Q: The target is a PE domain-containing protein from Amycolatopsis, with this sequence: MTQPNIHVEPEILRAGVQQVVSVAIQNWQAQKKAYEEALALVSEPRLGPWDGGHGGTGRTREANNAFLNLVAETVQAKITELQTFIDHMQAHANNLLDLANRTEQADLHAAKLLKDVAHGIDEVKVR

The starting minibinder is: QNNFDFFSSKSVKKLIKQLKILKKSLEEEEEDEEEYKEKIKQISVLQKPIAEFLGLEEAYEKYAEFKGEDDPEEEIKMLKKVLNILLKILEADQ

Modelled complex:
């Protein structure tokens, strides 16, 4: 009875990348794009000249513009965090796919060696 | 490394629904000062929890100190833009 060892099944690794990692990256990219659109909105020129209105001090407008500046900074930070998650997960996905490919090549090599041995045995056998 | 801190998806979806309803009601022009003030109040009720979601509760409280100091008609125009921005941000979070 052969002892189980730490052997990674290529198809399981590829399925994991496809079903979990690639979907996560795709979702983060879509979310990042949505945040970039929100950032564009918050970064539009501020409107509402109080001089054209019925008066007031302008302090509410100034406070709200300061609030929107902080919102823009927060959205930018979320975009940066999403890009970091995307980059890290992409690297992980690439490592898993590379492992799957190296494992498969090792398995194919072993199978070829076994077939070569079997073929040599058949050649020695009478017909 | 920084992770996103998210509120419950259910809570965010509720805020989005409320913002969309409020946005639609604001498409009608306000008729008088009391109507402007009521709409400003409705926006403020939703703006506070969204500011908390963004980690900006202190900045919102500074803004809230000056709320109502300016012409209600001009304040509502500004807040309609804020409402659109906040809605877009919450939708991006989903």
């Amino acid at each position: 009875m052969t002892q189980p060892n730490i052997h990674v099944e290529p198809e399981i690794l590829r399925a994991g990348v496809q079903q979990v990692v690639s979907v996560a990256i795709q979702n983060w990219q879509a979310q990042k794009k949505a945040y970039e659109e929100a950032l564009a909105l918050v970064s539009e020129p501020r409107l509402g000249p109080w001089d054209g209105g019925h008066g007031g001090t302008g302090r509410t407008r100034e406070a709200n513009n300061a609030f929107l500046n902080l919102v823009a900074e927060t959205v930018q930070a979320k975009i940066t965090e999403l890009q970091t998650f995307i980059d890290h997960m992409q690297a992980h996905a690439n490592n898993l796919l590379d492992l799957a490919n190296r494992t498969e090549q090792a398995d194919l090599h072993a199978a070829k060696l076994l077939k070569d041995v079997a073929h040599g045995i058949d050649e020695v056998k009478v017909r | 490394q920084n992770n996103f801190d998210f509120f419950s998806s259910k809570s965010v979806k509720k805020l989005i629904k409320q913002l969309k309803i409020l946005k639609k009601s604001l498409e009608e022009e306000e008729e008088d000062e009391e109507e402007y003030k009521e709409k400003i109040k409705q926006i403020s009720v939703l703006q506070k929890p969204i500011a908390e979601f963004l980690g900006l509760e202190e900045a919102y409280e500074k803004y809230a100190e000056f709320k109502g100091e300016d012409d209600p008609e001009e304040e509502i125009k500004m807040l309609k833009k804020v409402l659109n921005i906040l809605l877009k941000i919450l939708e991006a979070d989903q």

A: Every structure and every effect on binding described here is computed, not measured.

Q: The first step is L56I/K88V, in the binder's third and fourth helices. What happens?

A: The pair is expected to hurt badly. In the starting design, Leu56 rests on the target's Phe67, Leu70 and Val71, while Lys88 forms a salt bridge with target Glu37 and lies against Ala38 and Leu41. The mutant has no reliable placement on the target. Valine cannot keep that bridge, but either mutation could be responsible.

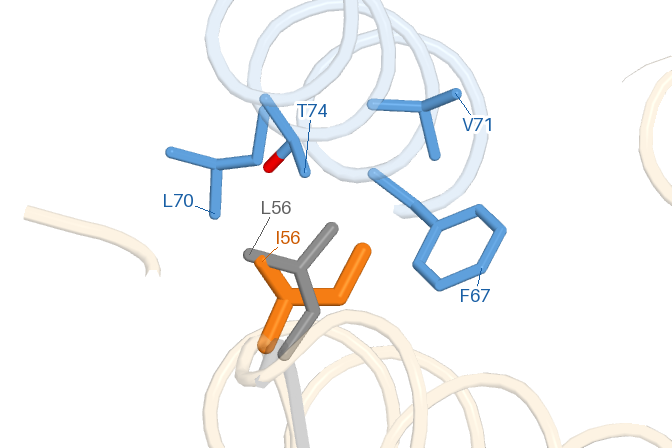
L56I near target Phe67, Leu70, Val71 and Thr74, with the old side chain gray, the new one orange and target residues blue. In every panel, a dashed line is a polar contact in that particular model; some don't hold up in repeat predictions, and the text doesn't count them.

Q: What about F66Y/D70E, in the third helix and the following loop?

A: This too is expected to hurt greatly. Binder Phe66 sits against target Arg59 and Thr60, and binder Asp70 hydrogen-bonds to the backbone of Thr57, Gly58 and Thr60. The new complex is too uncertain to read. Glutamate's extra length may spoil that close fit, though tyrosine's added hydroxyl could also matter.

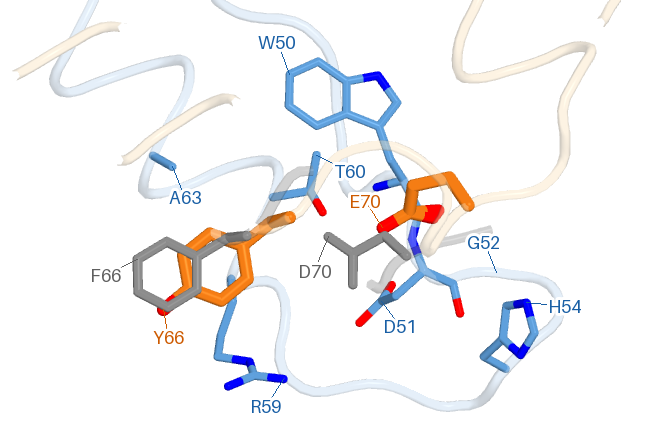
F66Y/D70E near target Trp50, His54, Arg59, Thr60 and Ala63.

Q: And D71S, in that same loop?

A: It is expected to make little difference. Serine touches the target's His54 just as aspartate does, suggesting that this contact needs no negative charge. The starting design remains the incumbent, the best so far.

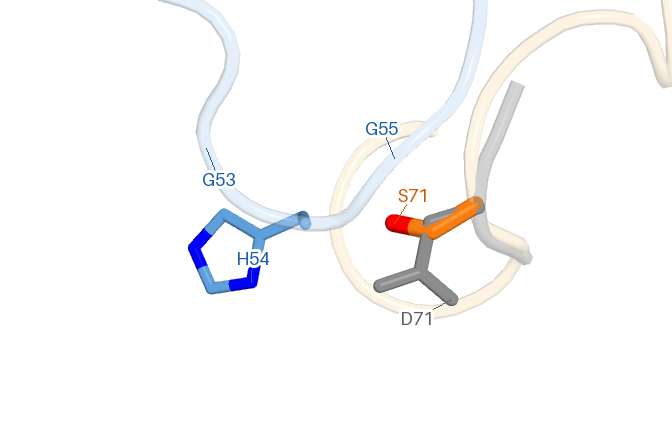
D71S beside target Gly53, His54 and Gly55.

Q: How does M78D, in the fourth helix, fare?

A: M78D is expected to help, and it joins the incumbent. Methionine leans on target Asn64, whereas aspartate touches Leu47 and forms a salt bridge with Arg61. Binder Asp70 also gains contact with target Trp50 and the Arg59 backbone, although binder Phe66 loses a backbone hydrogen bond. Pairing an acid with the arginine is the likely benefit.

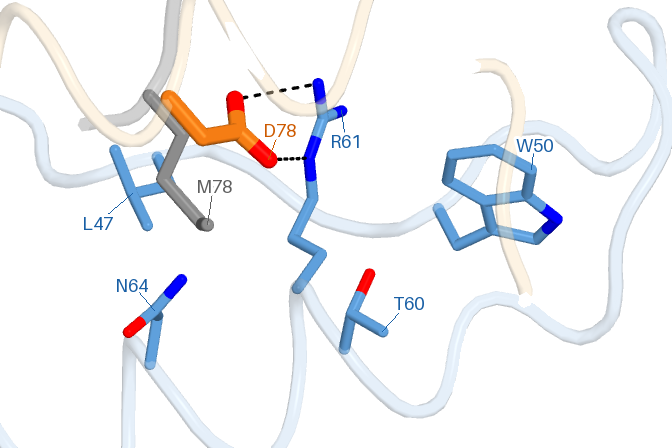
M78D among target Leu47, Trp50, Thr60, Arg61 and Asn64.

Q: What does A59G do in the third helix?

A: It is expected to hurt severely. The incumbent's Ala59 sets its methyl group against target Phe67; glycine only grazes Leu70, and binder Asp70 loses a hydrogen bond to target Thr60. Glycine probably costs both a small hydrophobic contact and some helix stability.

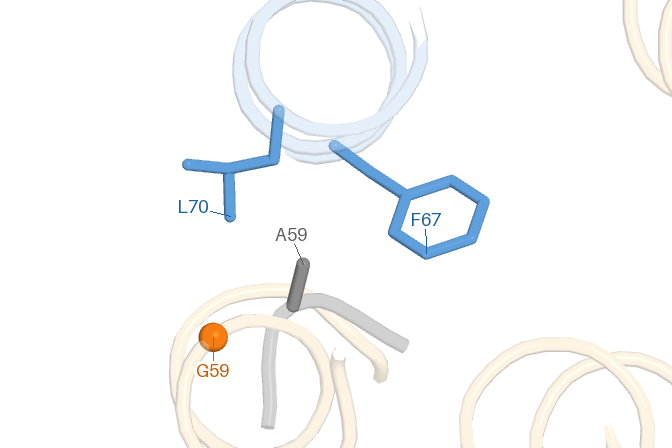
A59G near target Phe67 and Leu70.

Q: Next is D78L/D93M, both in the fourth helix.

A: Together they are expected to hurt a great deal. Leu78 touches target Leu47, Thr60, Arg61 and Asn64, but cannot form the salt bridge. Binder Asp93 hydrogen-bonds to target Gln31 and Tyr35, which methionine merely brushes. Broader packing apparently fails to replace these polar links, though the cost cannot be divided between the mutations.

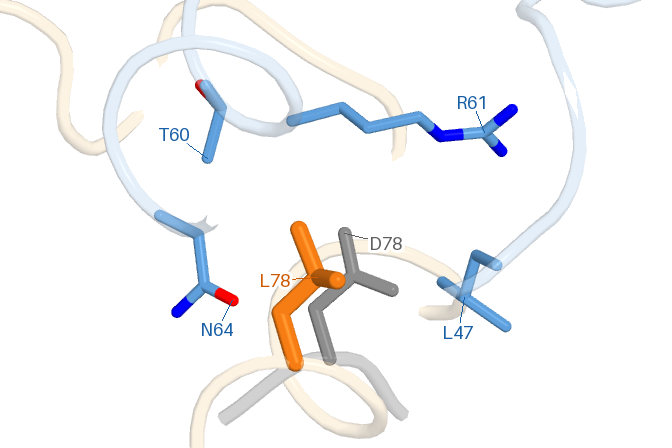
D78L with target Leu47, Thr60, Arg61 and Asn64.

Q: What follows from E74W, early in the fourth helix?

A: The mutation is expected to hurt sharply. Binder Glu74 touches target His54 and, like Asp78, pairs with Arg61. With tryptophan, no dependable binding arrangement emerges. Lost charge and added bulk are both plausible causes.

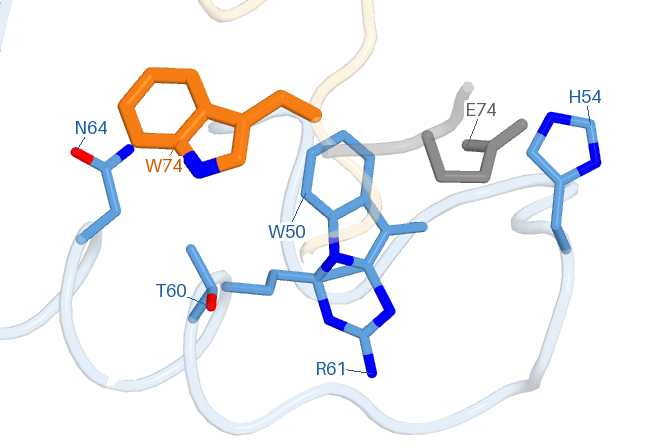
E74W near target Trp50, His54, Thr60, Arg61 and Asn64.

Q: And D78L/I85V?

A: That combination is expected to hurt. Leu78 again gives up the bridge to target Arg61. Binder Ile85 fits against target Leu41, Val42 and Leu68, while the shorter valine misses Leu68 in this model. The missing bridge is a reasonable suspect, but neither mutation is tested alone.

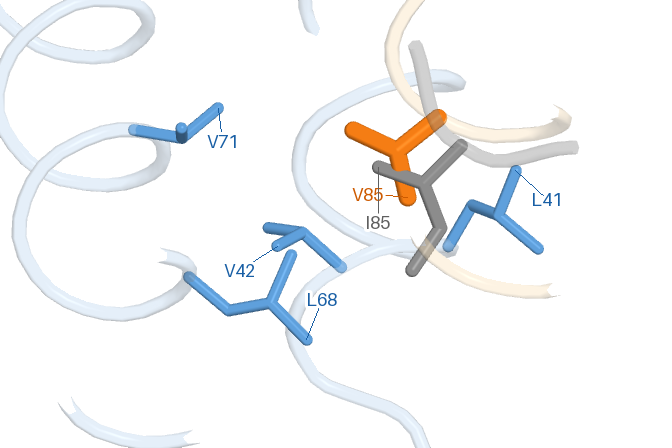
I85V facing target Leu41, Val42, Leu68 and Val71.

Q: What about K81L, also in the fourth helix?

A: The expected effect is roughly neutral, so the incumbent stays. Binder Lys81 hydrogen-bonds to the backbone of target Pro45 and Arg46 and touches Leu47. Leucine keeps only the Leu47 contact, suggesting that those hydrogen bonds add little overall.

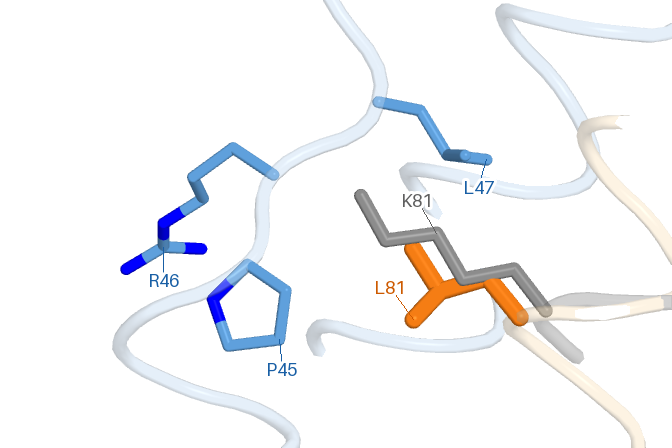
K81L beside target Pro45, Arg46 and Leu47.

Q: How does A59G/K88S turn out?

A: It is expected to hurt heavily, and the binder finds no convincing position. Glycine removes the methyl facing target Phe67, and serine lacks the long chain that Lys88 lays over target Ala38 and Leu41. Since A59G is so damaging alone, this says little about K88S.

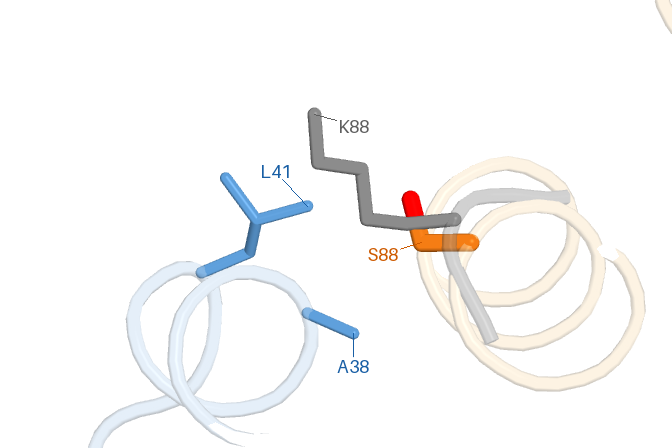
K88S near target Ala38 and Leu41.

Q: What does D78Q do?

A: Glutamine here is expected to hurt drastically. The incumbent's Asp78 touches target Leu47 and pairs with Arg61, but the mutant cannot be placed with confidence. Glutamine is polar, yet longer and uncharged, so polarity alone seems insufficient. The lost bridge may not explain everything, since the original methionine gives a defined complex without it.

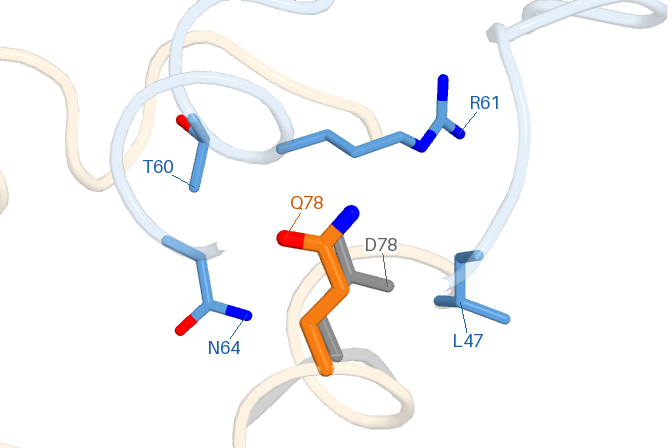
D78Q with target Leu47, Thr60, Arg61 and Asn64.

Q: What comes of L54F/F66R, in the second and third helices?

A: These mutations are expected to hurt. Binder Leu54 only skims target Val71 and Thr74, and phenylalanine skims Thr74 alone. Arg66 keeps the contacts with target Arg59 and Thr60 and adds a backbone hydrogen bond, but brings its positive charge close to Arg59. Repulsion may contribute, as may the bulkier Phe54.

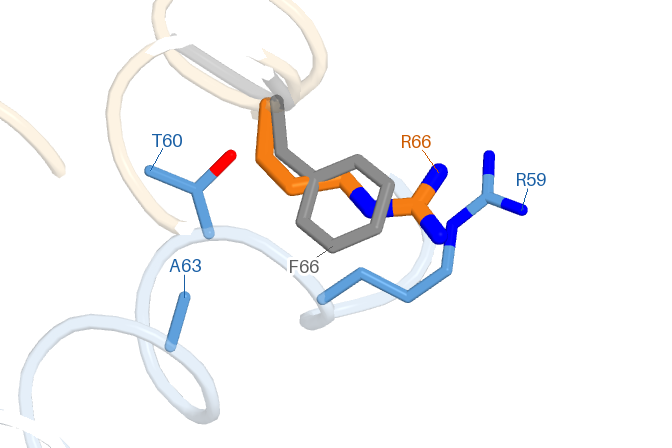
F66R beside target Arg59, Thr60 and Ala63.

Q: And L54F/F66Q?

A: This version is expected to hurt far more. Phe54 now rests on target Thr74. Gln66 touches target Arg59 and Ala63 and makes a backbone hydrogen bond to Thr60, but no longer packs against it. Binder Asp70 loses hydrogen bonds to target Arg59 and Thr60. Glutamine thus fares worse than arginine alongside Phe54, so preserving the local fit may matter more than avoiding like charges.

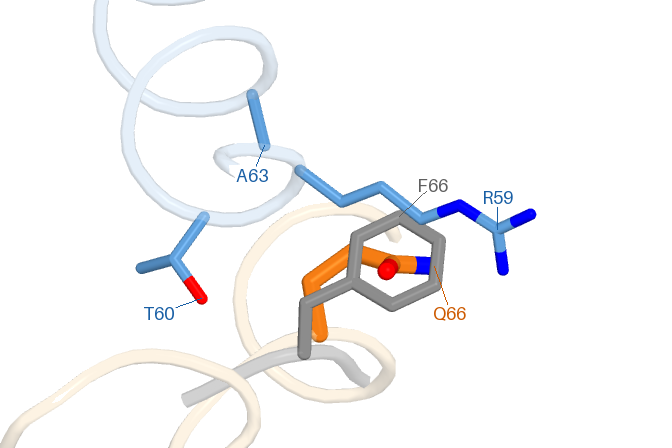
F66Q beside target Arg59, Thr60 and Ala63.

Q: What is the effect of Q47K, in the second helix?

A: It is expected to hurt considerably. Binder Gln47 hardly reaches target Asn64 and Phe67, while lysine hydrogen-bonds to Asn64. Meanwhile binder Tyr63 loses contact with Asn64, and binder Leu86 with Phe67. The new bond may come at the expense of neighbouring packing.

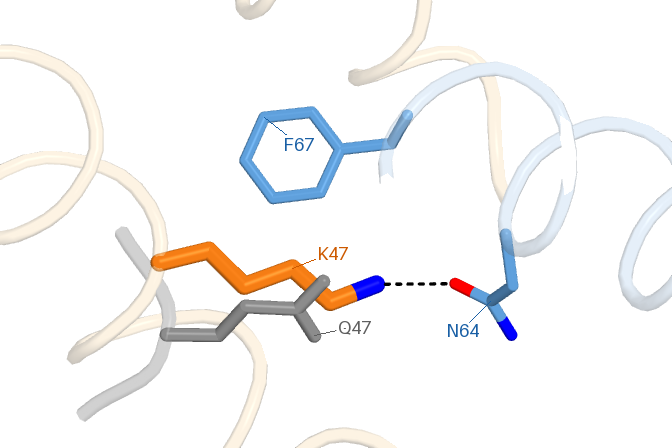
Q47K near target Asn64 and Phe67.

Q: And Y60G, in the third helix?

A: Y60G is expected to hurt profoundly, leaving no trustworthy model of the complex. Binder Tyr60 makes only glancing contact with target Phe67, which hardly explains the result. Replacing a large ring with glycine may destabilize the binder itself.

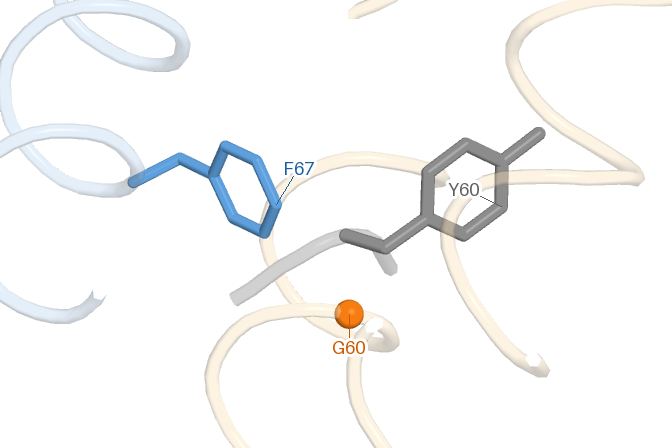
Y60G near target Phe67.

Q: What happens with F66H/I85V?

A: The pair is expected to help, and both mutations enter the incumbent alongside M78D. His66 keeps phenylalanine's contacts with target Arg59 and Thr60, and Val85 here reaches target Leu41, Val42 and Leu68, as isoleucine does. Nearby, binder Lys77 takes over the contact with target Leu47, Asp78 settles against Arg61, and Lys81 meets Val42. Slightly smaller side chains may let the surfaces fit better, but neither mutation can be credited separately.

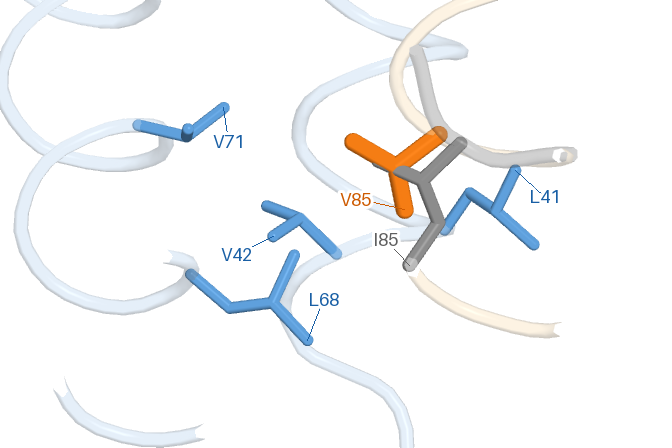
I85V with target Leu41, Val42, Leu68 and Val71.

Q: How about L79F/A92I, both in the fourth helix?

A: They are expected to hurt substantially. Binder Leu79 grazes target Asn64, and phenylalanine makes no lasting contact. Ile92 still touches target Ala34 and Tyr35 but loses alanine's backbone hydrogen bond to Gln31. Binder Ala51 also leaves target Phe67. Either larger side chain could be disturbing the fit.

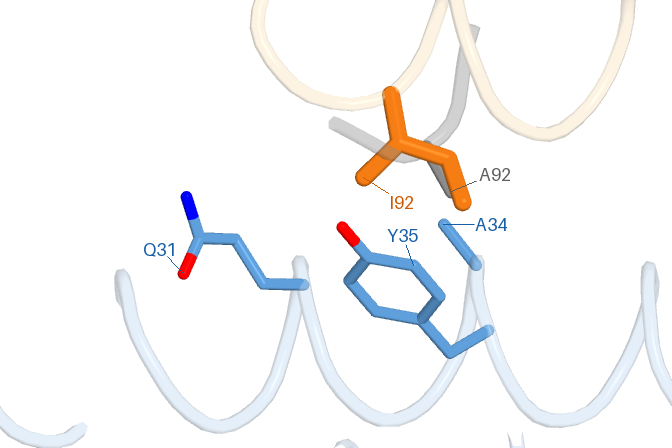
A92I beside target Gln31, Ala34 and Tyr35.

Q: What does D78M/D93E bring?

A: The change is expected to hurt. Glu93 keeps the hydrogen bond to target Tyr35 and adds packing there. Met78 touches target Thr60, Arg61 and Asn64 but forfeits the salt bridge. That loss is the likelier cause, given the earlier gain from M78D alone.

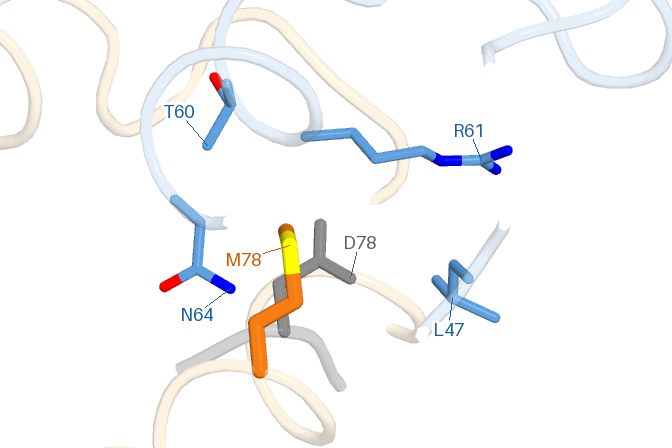
D78M among target Leu47, Thr60, Arg61 and Asn64.

Q: And E69D/V82D, in the loop and the fourth helix?

A: They are expected to leave binding about the same, and neither is kept. Binder Glu69 hydrogen-bonds to target Thr57, which the shorter aspartate scarcely reaches. Binder Val82 nestles against target Asn64, Phe67 and Leu68, whereas aspartate hydrogen-bonds to Asn64. Binder Tyr60 and Tyr63 gain packing on Phe67, perhaps offsetting the losses.

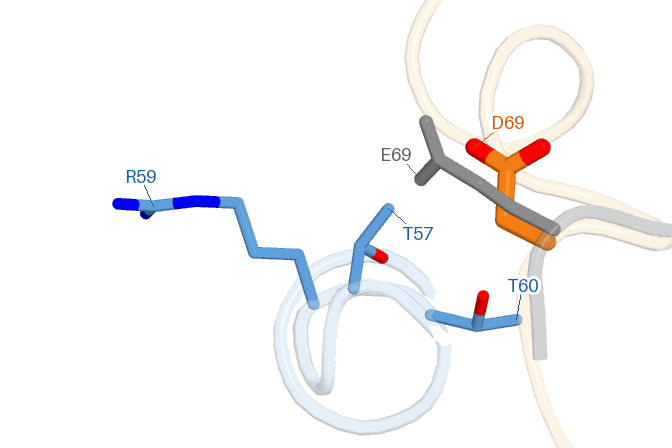
E69D near target Thr57, Arg59 and Thr60.

Q: Which design is best overall?

A: The incumbent carrying F66H/M78D/I85V. It is predicted to bind far better than the starting design, with a confidently modelled interface. Its sequence is: QNNFDFFSSKSVKKLIKQLKILKKSLEEEEEDEEEYKEKIKQISVLQKPIAEFLGLEEAYEKYAEHKGEDDPEEEIKDLKKVLNVLLKILEADQ

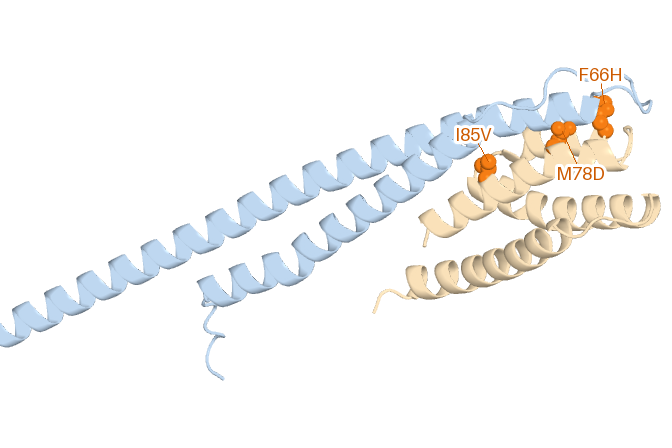
The final complex, with the target pale blue, the binder pale orange and side chains that differ from the start as orange spheres.

Q: What does this target want from a binder?

A: The predictions favor acidic side chains at binder positions 74 and 78, both paired with target Arg61. The evidence is clearest for Asp78. They also favor keeping the short Asp70, which hydrogen-bonds along the target backbone from Thr57 to Thr60, with a compact ring such as His66 against Arg59 and Thr60.

Hydrophobic packing carries much of the remaining modelled interface. Binder Ala51, Leu56, Ala59 and Leu86 gather around target Phe67, Val85 meets Leu41, Val42 and Leu68, and Ile89 meets Val75. Toward the binder's end, Lys88 pairs with target Glu37, the small Ala92 fits by Ala34 and Tyr35, and Asp93 hydrogen-bonds to Tyr35, although none of these is tested alone. Binder positions 71 and 81 appear more forgiving, as do 69 and 82 when changed together.

The predictions disfavor glycine at binder positions 59 and 60, lysine at 47, tryptophan at 74 and uncharged replacements for Asp78. Extra contacts do not make a design better in these models when they cost a salt bridge or displace nearby packing.